User: The target is DNA repair protein MmcB-related protein, from Alphaproteobacteria.

Target sequence: MDEDDPLSHATSDGRQSPIAAAVQRGVCRLLIHMGYMPLTELGLKTGRRVDVAAINGKGEILIMEIKSSLADFRVDQKWPEYLDYCDRFFFAVPPDFPLDILPNDVGVGLIAADKFGAEVLREPETDKLSAPRRKAVTLLFARAAASRVHRALDPGVTALLGTTDEETS

Starting minibinder: SKKRLLEIIRHFIIRQKVHKEAFEFFGKAFEAIIKNPDTDLKIVKDVVEEYFEFLEAVKESFKNFKEEVKEELERSQ

The two are predicted to dock like this:
Amino acid sequence: MDEDDPLSHATSDGRQSPIAAAVQRGVCRLLIHMGYMPLTELGLKTGRRVDVAAINGKGEILIMEIKSSLADFRVDQKWPEYLDYCDRFFFAVPPDFPLDILPNDVGVGLIAADKFGAEVLREPETDKLSAPRRKAVTLLFARAAASRVHRALDPGVTALLGTTDEETS
Amino acid sequence: SKKRLLEIIRHFIIRQKVHKEAFEFFGKAFEAIIKNPDTDLKIVKDVVEEYFEFLEAVKESFKNFKEEVKEELERSQ
Repeated sequence: MDEDDPLSHATSDGRQSPIAAAVQRGVCRLLIHMGYMPLTELGLKTGRRVDVAAINGKGEILIMEIKSSLADFRVDQKWPEYLDYCDRFFFAVPPDFPLDILPNDVGVGLIAADKFGAEVLREPETDKLSAPRRKAVTLLFARAAASRVHRALDPGVTALLGTTDEETS
Repeated sequence: SKKRLLEIIRHFIIRQKVHKEAFEFFGKAFEAIIKNPDTDLKIVKDVVEEYFEFLEAVKESFKNFKEEVKEELERSQ
């Protein structure tokens, strides 16, 4: 039996913990089941990078921030900024995370996940993006996704794609 | 303590719900493979191997739950 977790290998940023990687994988599977296409580590024009962004066929946009530990959550003062870039926002946590500490009075959702699956524990409120913001985020998503696909197909162009794209490794 | 035992049970219930969703994912993946006979054998193999890995994770989860509950009940003696 190989105990290697595919999500435990370093991502492009090199800092994702094994627990966060497992939650990310399970969340992405849930999103696909819900009809959304996910992209991990999406860079925003602000210089911030969200853990998971997803879009469905109607152009509805979700953002999910992964919190693998209490300390991880308590030091993060940036997550409210992401509310302006999505229709619905979730925290995603491992199943044994202490749920009491997560905000529940600002319309954020909650997902529990391991590397195989995820469950919605609390539905978020919907705060629809304006049409201009939706267009901007959709283009950002599309360009990031296209860049990643092409880097995988032709690694030789990676330097060119990295200079024109806020997406980071 | 009763509080600690209830916490162990609550976390296990959440994990069971997460695993239920994973079982549904694998069920749909297998159904898709059957409905599409042109599916590459490599893809079929990868899904099956991952399913076996998932089943081991489920077994480990039950084992850990039993150990945690047993340990906590022994503290009550």

All structures here are computer models, and the binding effects are predicted from them rather than measured.

Does the binder edit E50->K reduce affinity for the target?

Advisor: Yes, predicted affinity decreases. E50, on the binder's second helix, forms salt bridges with target R25 and R29. Lysine probably repels those arginines, though the mutant cannot be placed reliably on the target. The starting design remains the incumbent.

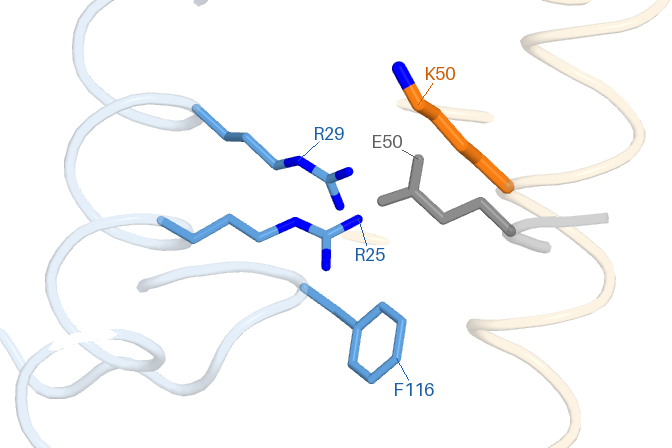
E50->K beside target R25, R29 and F116, with the old side chain gray, the new one orange and target residues blue. These views use one predicted model apiece and draw its polar contacts as dashes; the text follows the consensus of the predictions, so the two can differ.

User: Is the mutant with F25->I, E53->Y and A57->S a stronger binder than the incumbent?

Advisor: No, it is predicted to be equivalent, and is not kept. On the first helix, I25 retains phenylalanine's contact with target R29 and adds H33. On the second, Y53 and S57 still meet target F116, but E53's salt bridge to target K115 disappears. Binder V18 also loses target G117, and binder H19 its hydrogen bond to target D114. Gains and losses may cancel.

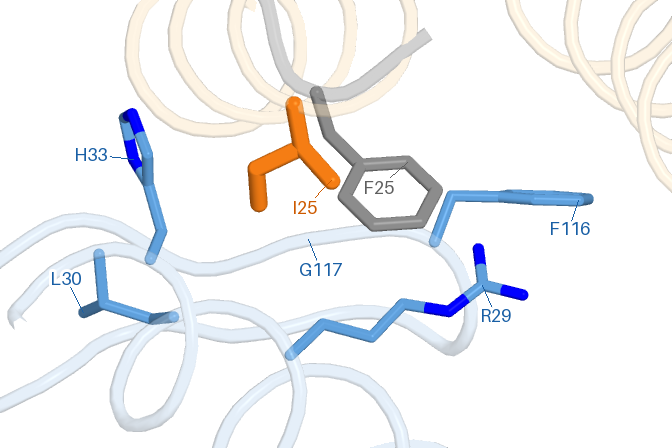
F25->I near target R29, H33 and F116.

User: Following R15->F, how does binding compare with the incumbent's?

Advisor: It is computed to be comparable, so R15 stays. Both side chains lie against target P95 from the first helix, suggesting that this contact needs no charge.

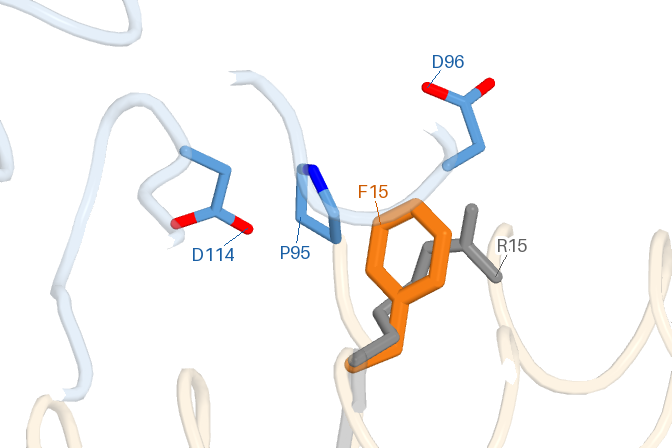
R15->F near target P95, D96 and D114.

User: Could A57->E give the binder a tighter hold?

Advisor: No, the modelled hold stays similar. Glutamate rests against target F116 as alanine does, and its charge finds no partner. A57 remains.

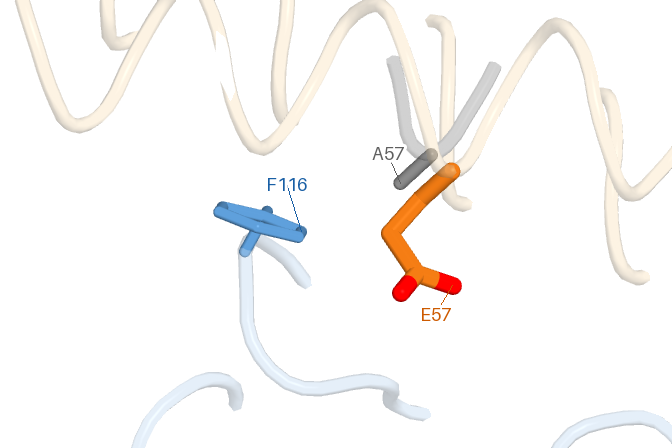
A57->E beside target F116.

User: What would you expect K28->G to do to binding strength?

Advisor: I would expect essentially no change. K28, on the first helix, touches target H33, while glycine makes no lasting contact. That contact seems dispensable, but the edit is not adopted.

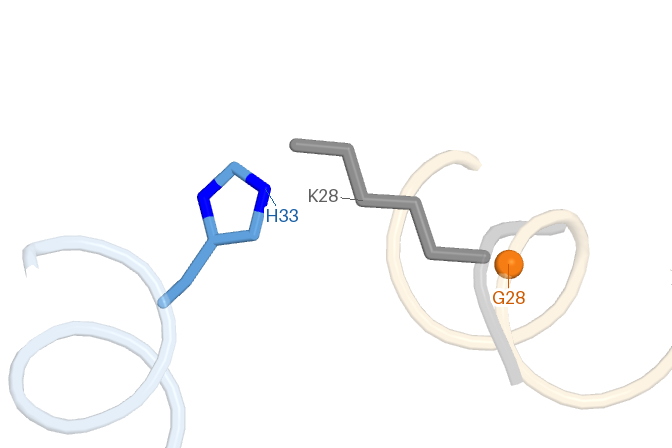
K28->G beside target H33.

User: Does K28->Q reduce affinity?

Advisor: No, predicted affinity seems steady. Glutamine replaces lysine's packing against target H33 with a hydrogen bond, perhaps worth little more than one to water. The incumbent stands.

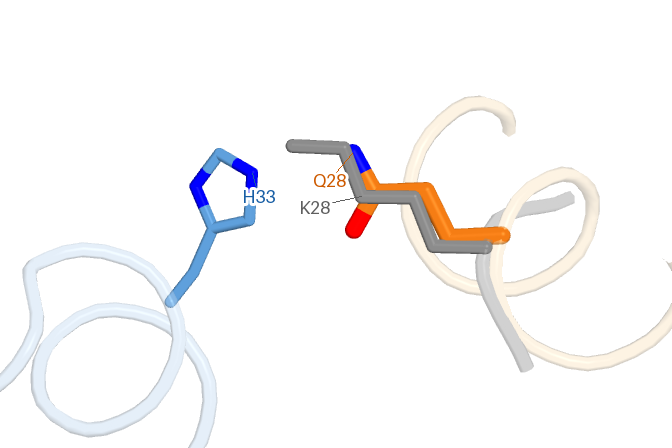
K28->Q beside target H33.

User: Is the mutant with V18->T, E53->A and A57->R a stronger binder?

Advisor: No, it is predicted to be weaker, and is dropped. V18, on the first helix, nestles against target strand residues A112, A113, D114 and G117. Threonine adds polarity there, A53 cannot bridge to target K115, and R57 brings bulk and charge beside target F116. Any could contribute, and the mutant's position is too uncertain to reveal new contacts.

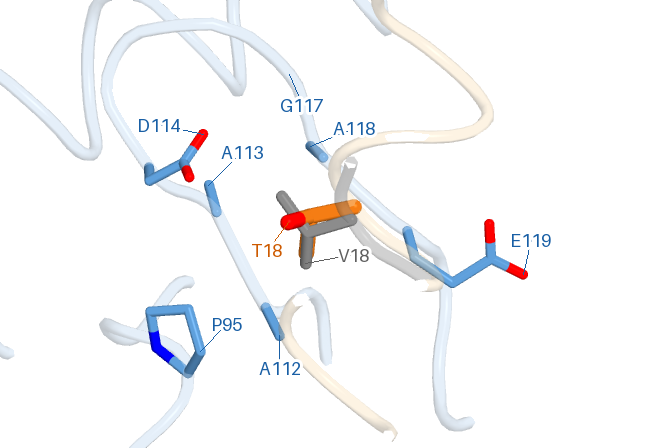
V18->T near target A112, A113, D114 and G117.

User: Following F54->Y, how does the binder compare with the incumbent?

Advisor: It binds comparably in the predictions, so F54 stays. Either ring reaches from the second helix to target F116, and the added hydroxyl gains no evident partner.

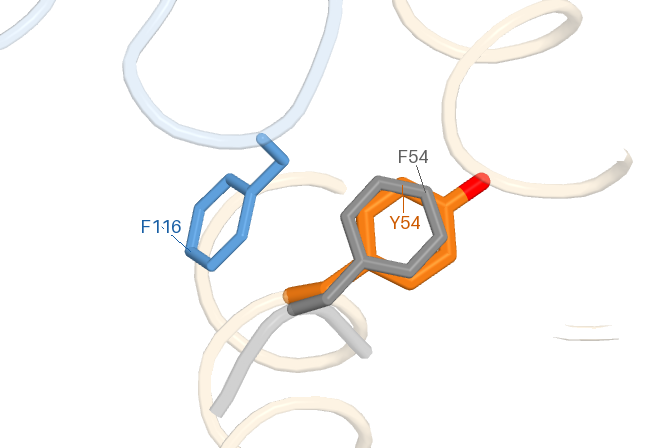
F54->Y beside target F116.

User: Could I14->M tighten the hold?

Advisor: No, the predicted hold is looser, so I14 stays. This first-helix isoleucine sits against target P95. Its branched shape may fit better than the longer, more flexible methionine, but there is no dependable model of the bound mutant to confirm that.

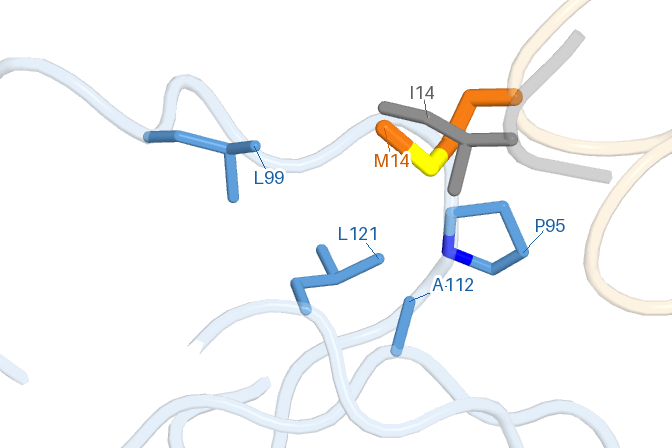
I14->M near target P95, L99, A112 and L121.

User: What effect, if any, would you expect from E21->R?

Advisor: I would expect much stronger binding. E21, on the first helix, lies against target A118 and E119, putting two negative charges close together. Arginine preserves the packing, forms a salt bridge with E119 and hydrogen-bonds to target H33. Turning repulsion into attraction likely explains the gain. This mutant becomes the incumbent.

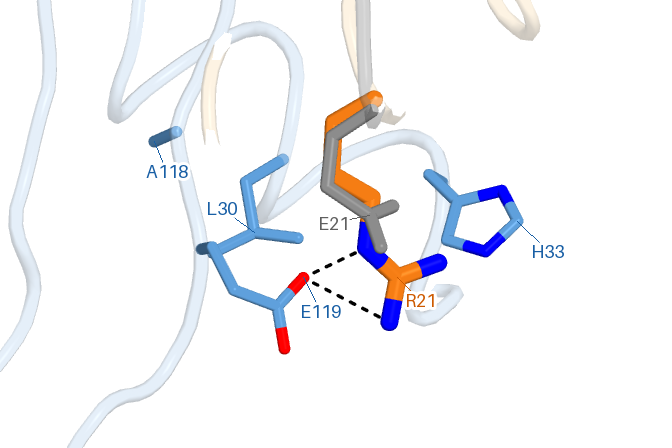
E21->R near target H33, A118 and E119.

User: Do H11->N, E50->Q and E53->Q together reduce affinity?

Advisor: Yes, computed affinity decreases, and the edits are discarded. H11, on the first helix, rests on target D96, whereas asparagine only grazes it and P95. Q50 trades salt bridges with target R25 and R29 for a hydrogen bond to R29. Q53 keeps target F116 but loses the bridge to K115. Lost charge pairing is a plausible cause, though no edit is isolated.

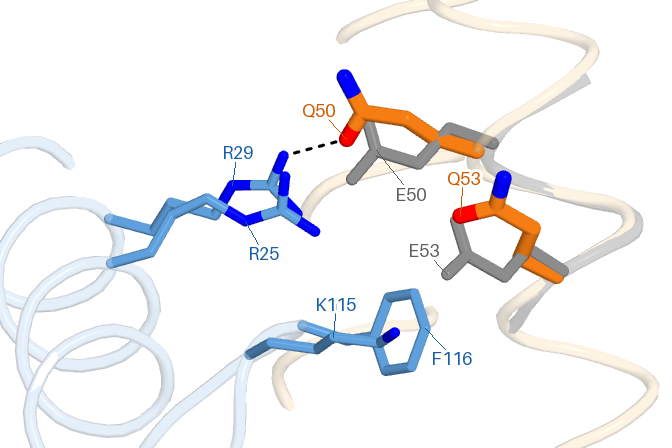
E50->Q and E53->Q near target R25, R29, K115 and F116.

User: Is the mutant with E7->T, E50->D and F54->Y stronger than the incumbent?

Advisor: No, its predicted binding is equivalent, and it is set aside. Binder position 7, on the first helix, has no stable target contact either way. D50, shorter but still acidic, keeps the bridges to target R25 and R29, and both it and Y54 still touch target F116.

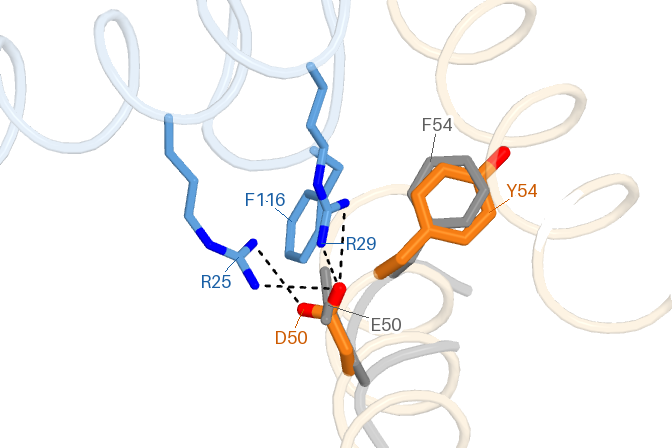
E50->D and F54->Y near target R25, R29 and F116.

User: Following I14->M, R21->Q and E53->K, how does binding compare?

Advisor: It is predicted to be far worse, so the incumbent holds. No trustworthy bound arrangement emerges, but each edit is suspect. M14, already unfavorable alone, replaces an isoleucine that now touches target P95 and L121. Q21 cannot form a salt bridge with target E119, and K53 may repel target K115.

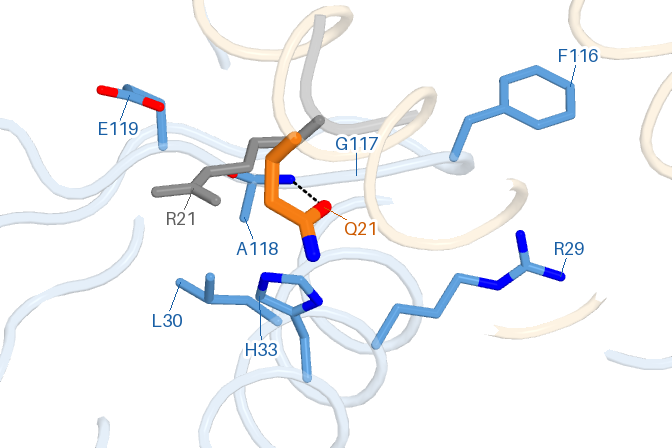
R21->Q near target H33, A118 and E119.

User: Could R21->K, E24->Q and E50->D give a tighter hold?

Advisor: No, the modelled hold stays similar, and none is carried forward. K21 loses arginine's hydrogen bond to target H33 but retains the A118 contact and the E119 salt bridge, suggesting that positive charge matters most. Binder position 24, on the first helix, engages nothing consistently before or after, and D50 preserves glutamate's contacts.

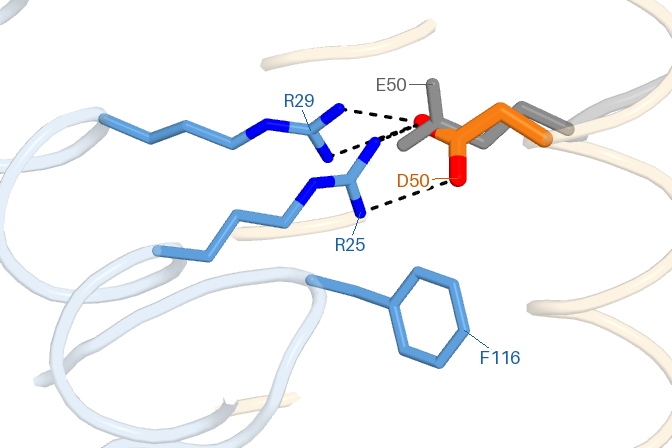
E50->D near target R25, R29 and F116.

User: What would you expect E31->D to do to binding?

Advisor: Probably nothing, according to the predictions. Neither acid at this first-helix position makes a persistent target contact. E31 stays.

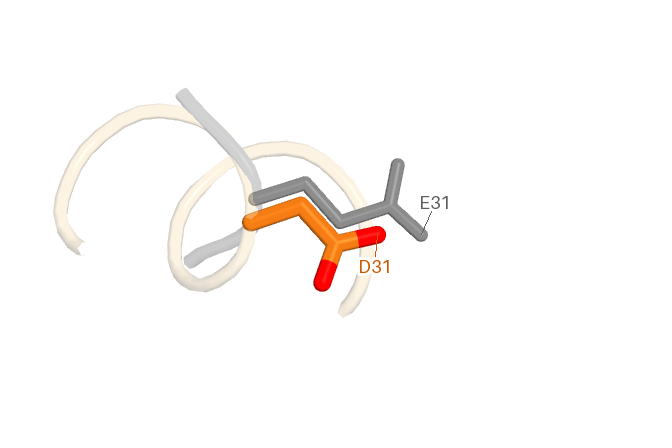
E31->D, with no target residue close enough to draw.

User: Do K17->L, K28->L and E50->D reduce affinity?

Advisor: No, predicted affinity increases, and this mutant becomes the incumbent. L17, on the first helix, lies against target E119 as lysine did. L28 only brushes target H33, giving up the hydrogen bond K28 makes in the previous incumbent. D50 keeps its contacts with target R25, R29 and F116. These contacts do not explain the gain, and no single edit can take the credit.

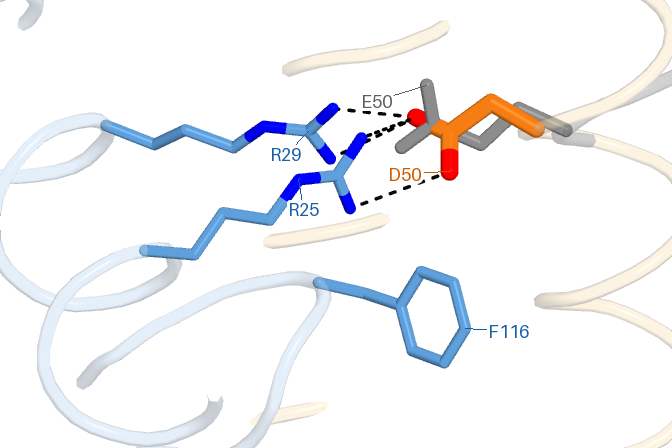
E50->D beside target R25, R29 and F116.

User: Is the V18->Y mutant a stronger binder than the incumbent?

Advisor: No, it is predicted to be far weaker, so V18 stays. Tyrosine keeps valine's contacts with target A112, A113, D114 and G117 and also reaches P95, A118 and E119. Binder R15 gains a salt bridge to target D96, but binder I14 loses target P95. The large ring may crowd a snug site and shift the helix, so more contacts need not mean a better fit.

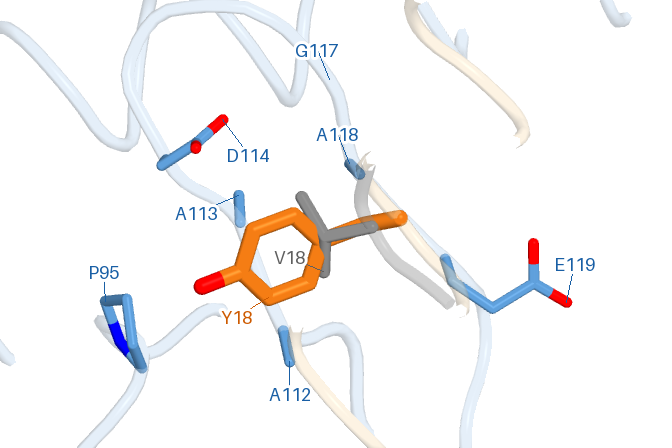
V18->Y near target P95, A112, D114, G117 and E119.

User: Which design comes out best overall?

Advisor: The one carrying K17->L, E21->R, K28->L and E50->D. It is predicted to bind far better than the start, with a confidently modelled interface.

Its sequence is: SKKRLLEIIRHFIIRQLVHKRAFEFFGLAFEAIIKNPDTDLKIVKDVVEDYFEFLEAVKESFKNFKEEVKEELERSQ

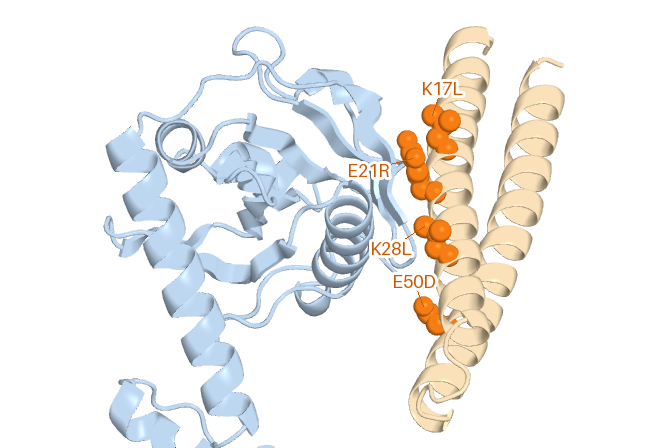
The final complex, with the target pale blue, the binder pale orange and side chains that differ from the start as orange spheres.

User: What does this target want from a binder?

Advisor: The predictions favor matching charges around a close-fitting nonpolar center. Binder position 21 should be positive to pair with target E119: arginine gives the clearest gain, and lysine appears to substitute. Position 50 should be glutamate or aspartate, facing target R25 and R29. Binder E53 pairs with target K115, although one mutant loses that bridge without a net cost.

For packing, they favor binder I14 against target P95 and L121, and the compact V18 against the target's strands. Binder A22, F26, F54 and A57 gather around target F116, with tyrosine tolerated at 54 and glutamate at 57. Binder H11, H19 and F25 meet target D96, D114 and R29 respectively, though none is tested alone. Binder positions 15, 28 and 31 seem permissive, and the leucines at 17 and 28 are supported only as a set with D50.

The predictions argue against an acid at binder position 21, lysine at 50, methionine at 14, a bulky ring at 18, and probably against neutralizing 50 and 53 together.